Mutating a minibinder against a putative translationally-controlled tumor protein

The target was a putative translationally-controlled tumor protein from Oxymonadida.

Target sequence: MRIYKDIFTNDEMCSDAFPLKLISSVVMEIEAKMIKEGVGDIDIGANPSSEEAEDAIQDDVVMVNNVISVFHLQETPFDKKSFMTYIKAYMKRIKEYLEKNKPERVAGFMADIQDFVKDILKRFDDFQFFTGEQMDPEAGIAIMFYKEDGITPYFYFFRDGLKEEKY

Starting binder sequence: SMEEEVREFLRELLEMLMKNLGSRREIIRMIKEFIEKLNEYSEGVDEEEAYQRWRYQVLLKKLIREYRRDKEVVIRIIKEFLAQ

Predicted complex (target, then binder):
Amino acid sequence: MRIYKDIFTNDEMCSDAFPLKLISSVVMEIEAKMIKEGVGDIDIGANPSSEEAEDAIQDDVVMVNNVISVFHLQETPFDKKSFMTYIKAYMKRIKEYLEKNKPERVAGFMADIQDFVKDILKRFDDFQFFTGEQMDPEAGIAIMFYKEDGITPYFYFFRDGLKEEKY
Amino acid sequence: SMEEEVREFLRELLEMLMKNLGSRREIIRMIKEFIEKLNEYSEGVDEEEAYQRWRYQVLLKKLIREYRRDKEVVIRIIKEFLAQ
């Protein structure tokens, strides 16, 4: 099993314990799943108080994204303007990292990364964005979307912003 | 400016935390309301201002998350930000 960590924060972002596909030299796609997290159907407090109300379990089962839950990804809203500035800075940061640590990757990263960013911008409203657990605004992100079924969540990750650790 | 508003909010929040003023629920509500206030800057701002707004909102959401865990971590984060 490989765990993929953010190269800047060391946050665990994803792993190959989930269906993983390289869709290009720069993009990893992870298939996620909505799973149940609920503790039961019934928690009707017979004598609720403000403290008990805050801890009350609702009737409905809570569905959560398994990748978000396992890796503690933190949703962050971008608009197109903030994303443009973020991604320019992030791509520069990745390039500088690669020049120092993986110079053989620089050409491939630069050749392919712009097409990926253009695709994100073209379909921007289809995506939700997440930071890693440390919530570092200068580090990498996870980009969530749905395909034709509208049910199965997928994530894109910048491959060159991750480092793998084998277990 | 947006930065001045964020700094003033964080000074007020720091004072409340150090003096043990406000309930946990009130503190979290206060931060969430300020995050929404920052959303009002989204119209008409340039890319750099939009990016800075986003960075501040990431910080504020981190304060909420860390406050639920450890108030002293929040105090440290605010002090570090204000020292810059």

All structures here are computer models of the binder with its target, and every binding outcome is a prediction drawn from them, not a measurement.

The first round made the mutation Ala50→Thr in the binder's third helix, and the modelled interface deteriorated badly. Alanine had rested against Lys81 and Ser82 in a helix of the target, and threonine met the same residues without reaching anything new. The likely trouble was fit: a side chain that branches at its first carbon needs room close to the backbone, and it is also less comfortable in a helix than alanine.

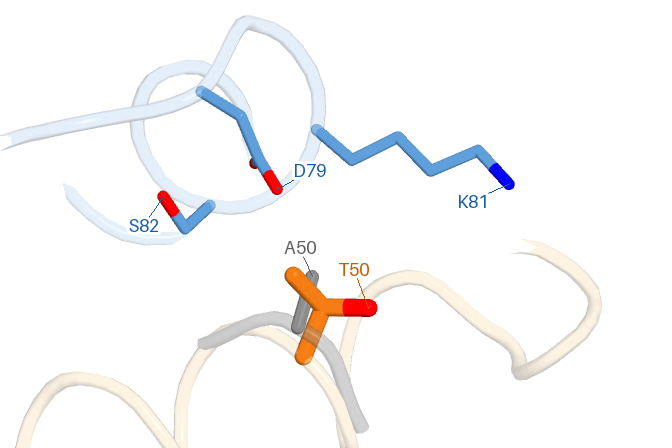
Ala50→Thr beside target Asp79, Lys81 and Ser82, with the old side chain in gray, the new one in orange and the target's residues in blue. Here and below, any dashes link polar atoms that lie close in one sampled model; the description keeps to bonds found in a majority of the models.

Round two tried Glu47→Arg, one turn earlier in the same helix, and brought a large predicted loss. The glutamate had lain against target Lys81 and Met84 and formed a salt bridge with Lys88, while a backbone hydrogen bond linked it to Thr85. The arginine variant could not be placed reliably on the target, so its contacts are unknown. A positive charge between two target lysines would plausibly be repelled.

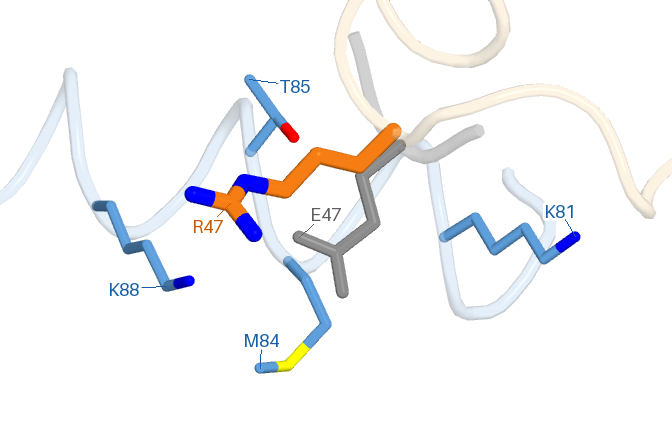
Glu47→Arg, with the variant laid onto the earlier design's pose, near target Lys81, Met84, Thr85 and Lys88.

With Glu47→Met in round three, predicted binding was essentially unchanged. Methionine kept the contacts with target Lys81 and Met84 and the backbone hydrogen bond to Thr85, but gave up the salt bridge to Lys88. That bridge therefore seemed dispensable, which suggested that arginine had suffered from the charge it brought more than from the one it removed. The starting binder remained the best design so far.

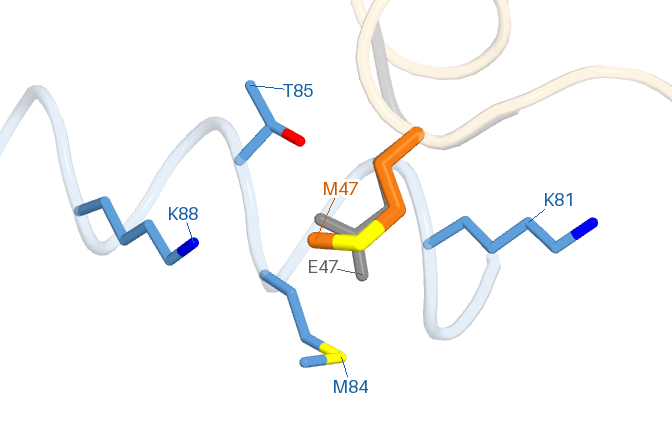
Glu47→Met among target Lys81, Met84, Thr85 and Lys88.

Arg53→His, in round four, made no real difference to predicted affinity and was not kept. The binder's arginine had paired with Asp79 in a target loop, whereas the shorter, mostly uncharged histidine held no lasting contact with the target. Salt bridges open to water often contribute little, because both partners are well solvated when apart, and that may have been the case here.

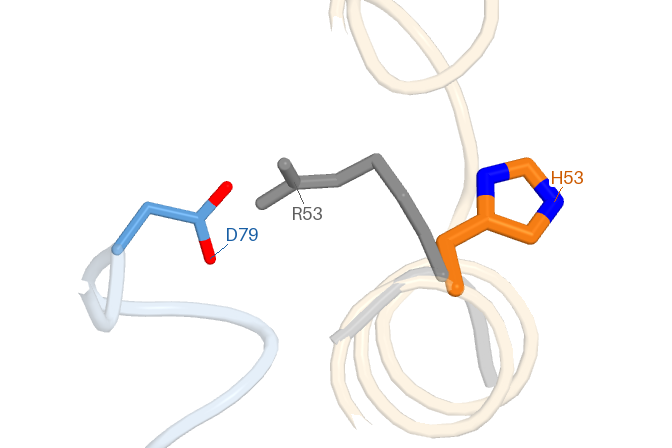
Arg53→His next to target Asp79.

Round five moved farther along the binder's helix with Lys62→Thr, and predicted affinity decreased. The lysine had lain against target Met135 and donated a hydrogen bond to the backbone of Gln134. Threonine lost that bond and only grazed the methionine, presumably because it was too short to reach the loop properly. A new contact between binder Trp54 and target Pro77 did not make up the difference.

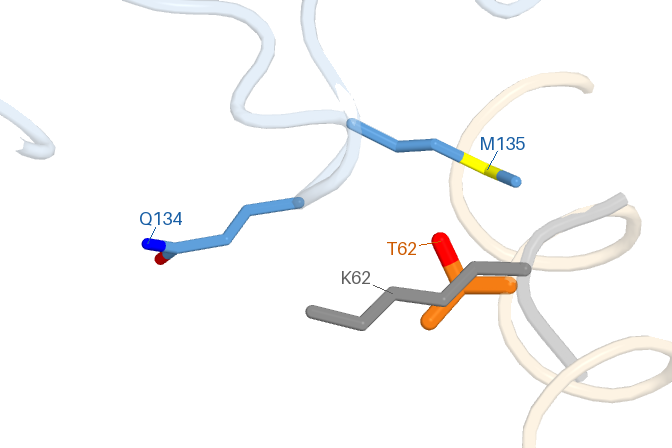
Lys62→Thr beside target Gln134 and Met135.

In round six, Arg69→Tyr left predicted binding about where it was. The arginine, at the edge of the interface, had only brushed target Glu133, and the tyrosine found no stable partner. Little was lost or gained, and the mutation was set aside.

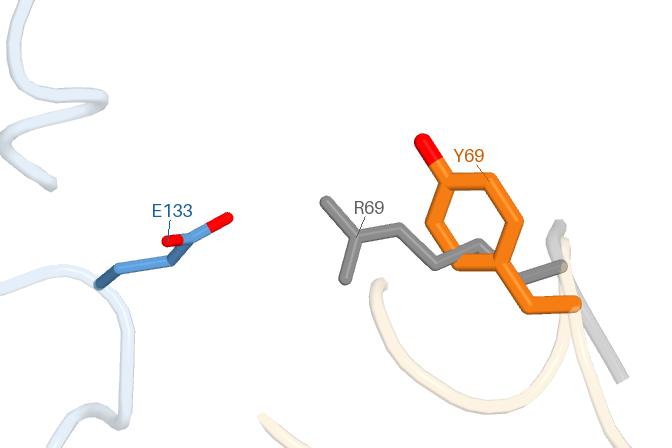
Arg69→Tyr near target Glu133.

Lys62→Ala, in round seven, was disfavored by the calculation. Alanine still sat against target Met135, but it could offer no hydrogen bond to the backbone of Gln134. Since threonine and alanine had both lost that bond and both fared worse, the lysine's value probably lay in carrying a donor all the way to the loop, and touching the methionine was not enough.

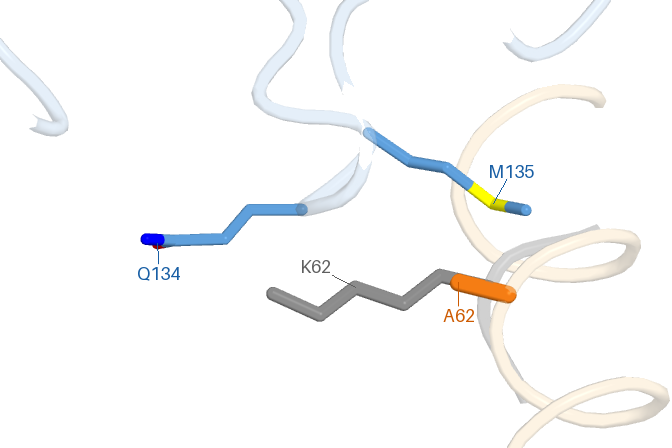
Lys62→Ala beside target Gln134 and Met135.

Round eight introduced Tyr51→Trp, and predicted binding was sharply reduced. The binder's tyrosine had rested against Thr85 and Tyr86 on the target's helix. Tryptophan kept those neighbors and also reached Ala89, so the contacts alone did not explain the loss. The larger ring may have fitted awkwardly, and touching more of the target was evidently no guarantee of a better result.

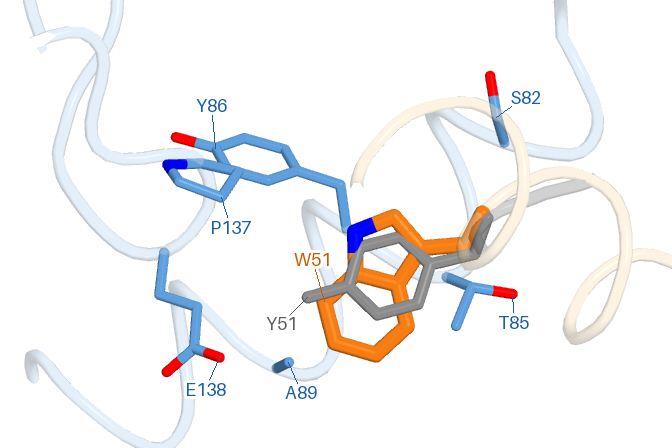
Tyr51→Trp with target Thr85, Tyr86, Ala89 and nearby residues.

Round nine made the smaller change Tyr51→Phe, which gave a clear predicted loss, though a milder one than tryptophan. Phenylalanine met target Thr85 and Tyr86 just as tyrosine had. The only chemical difference was the missing hydroxyl, which apparently mattered even though no hydrogen bond from it to the target had been seen. The starting binder was still the best design so far.

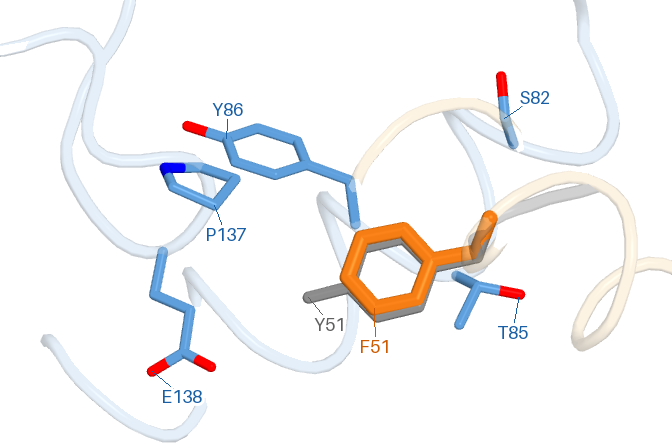
Tyr51→Phe with target Ser82, Thr85, Tyr86, Pro137 and Glu138.

With Val58→Leu in round ten, the modelled interface improved. The binder's valine had touched Met135 and Pro137 in the target's loop, and leucine kept both while extending to Thr131. The extra carbon probably filled this largely nonpolar patch more completely, and leucine also suits a helix better than valine does. This variant became the best design so far.

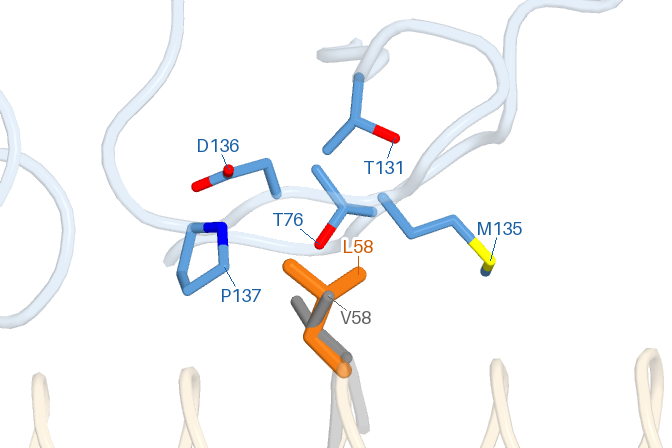
Val58→Leu among target Thr76, Thr131, Met135, Asp136 and Pro137.

Round eleven added Lys61→Asp to the Leu58 design, and predicted affinity increased. The lysine had made only glancing contact with target Glu75, Pro77 and Met135, and the aspartate merely skimmed Met135. The gain elsewhere was that binder Arg65, one turn along, now lay against target Gln74. Aspartate may have helped to position that arginine, but the contacts give no firm explanation. Asp61 was carried forward with Leu58.

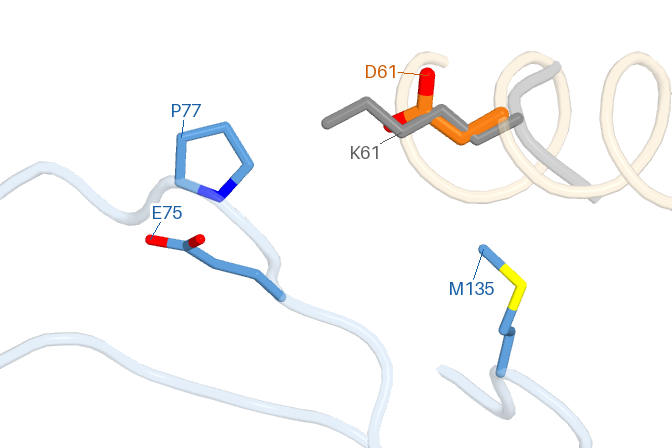
Lys61→Asp near target Glu75, Pro77 and Met135.

In round twelve, Tyr51→Asn fell far below the best design so far in predicted binding. Asparagine stayed against target Thr85 and made a new hydrogen bond to the backbone of Ser82, but it lost contact with Tyr86. A small polar group seemed a poor substitute for an aromatic ring lying across this surface, even with a hydrogen bond to offer.

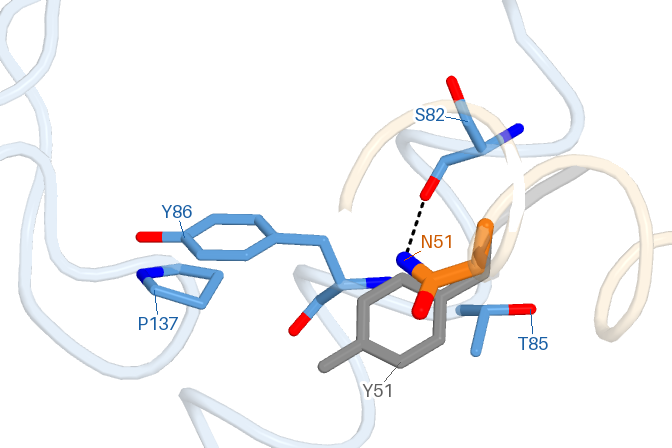
Tyr51→Asn with target Ser82, Thr85, Tyr86 and Pro137.

Round thirteen repeated Tyr51→Phe, now alongside Leu58 and Asp61, and predicted affinity again decreased. As before, the ring kept its contacts with target Thr85 and Tyr86, leaving the cause unclear. Taken together, the variants at this position suggested a need for both the ring size and the hydroxyl of tyrosine, since tryptophan, phenylalanine and asparagine each supplied only part of that chemistry.

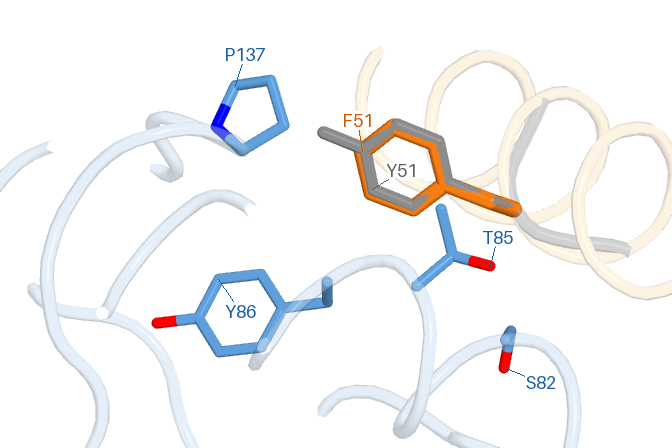
Tyr51→Phe in the Leu58/Asp61 binder, with target Ser82, Thr85, Tyr86 and Pro137.

Arg65→Tyr, in round fourteen, produced a predicted gain. The arginine had lain against target Gln74 and Met135 and hydrogen-bonded to the backbone of Glu133. Tyrosine kept the contacts with Gln74 and Met135, and it both rested against Glu133 and hydrogen-bonded to it. A broad, rigid ring with a polar tip probably suited this mixed surface better than a flexible charged chain. The mutation joined Leu58 and Asp61 in the best design so far.

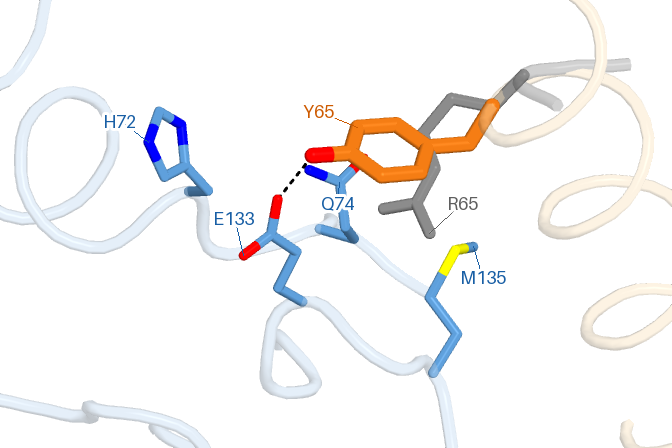
Arg65→Tyr among target His72, Gln74, Glu133 and Met135.

Round fifteen tested Leu58→Tyr, which was strongly disfavored by the calculation. Leucine had fitted against target Thr131, Met135 and Pro137, but with tyrosine the modelling reached no trustworthy arrangement of the complex. The likeliest reading was that this site had room for a little more than valine, but not for a long ring with a hydroxyl. Leucine stayed.

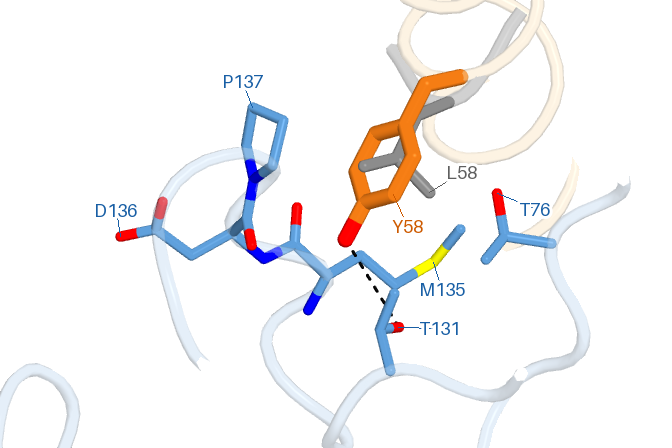
Leu58→Tyr among target Thr76, Thr131, Met135, Asp136 and Pro137.

In round sixteen, Glu47→Asp had no appreciable effect on predicted binding and was not adopted. The shorter acid still touched target Lys81 but no longer formed the salt bridge with Lys88. This agreed with the methionine result: the bridge could go at little cost, and only the positively charged replacement had been penalized.

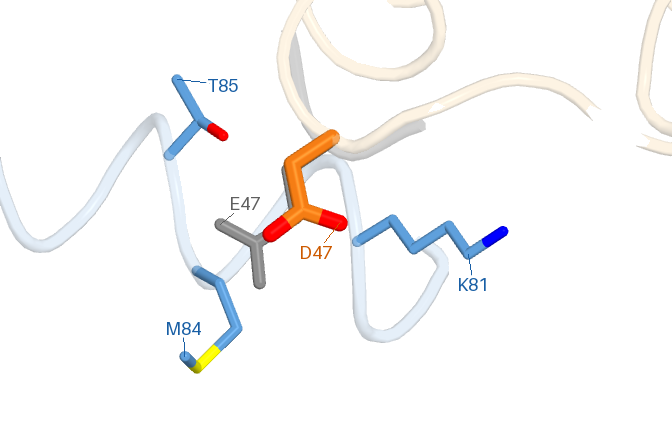
Glu47→Asp, with the old binder laid onto the new pose, near target Lys81, Met84 and Thr85.

The best design overall was the one from round fourteen, carrying Val58→Leu/Lys61→Asp/Arg65→Tyr. Its predicted binding was far better than that of the starting binder, and its interface was modelled with confidence.

Final binder sequence: SMEEEVREFLRELLEMLMKNLGSRREIIRMIKEFIEKLNEYSEGVDEEEAYQRWRYQLLLDKLIYEYRRDKEVVIRIIKEFLAQ

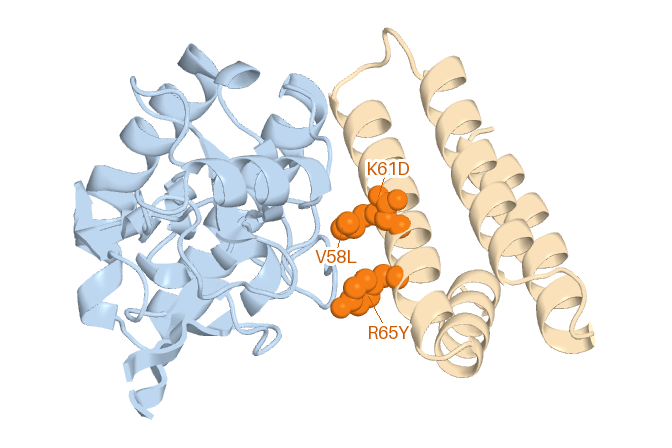
The whole final complex, with the target in pale blue, the binder in pale orange and the side chains that differ from the start as orange spheres.

The predictions favor a binder that lays one helix across both the target's helix from Lys81 to Lys88 and the neighboring loops. Against the target's helix, they favor a small alanine at binder position 50, by Lys81 and Ser82, and tyrosine at 51, over Thr85 and Tyr86. Against the loop from Thr131 to Glu138, they favor a medium-sized aliphatic leucine at 58, a long hydrogen-bond donor such as lysine at 62, and tyrosine at 65, all gathered around target Met135. Aspartate is preferred to lysine at 61, perhaps for indirect reasons.

Binder Trp54 bridged the two regions in the final model, hydrogen-bonding to target Thr76 and touching Phe78, Ser82, Tyr86 and Pro137. It was never mutated, so its importance is inferred from its contacts alone. The same holds for binder Val45 with its backbone hydrogen bond to target Lys81, Arg55 with its salt bridge to Glu138, and Gln57 against Pro77.

The calculation was more forgiving of the salt bridges from binder positions 47 and 53, which could each be lost with little change. Position 69 also tolerated tyrosine, although that was tested before its arginine formed the salt bridge with target Glu133 seen in the final model. What the predictions argue against is a positive charge at 47, a branched side chain like threonine at 50, any of the tested replacements for tyrosine at 51, a bulky ring at 58 and a short side chain at 62.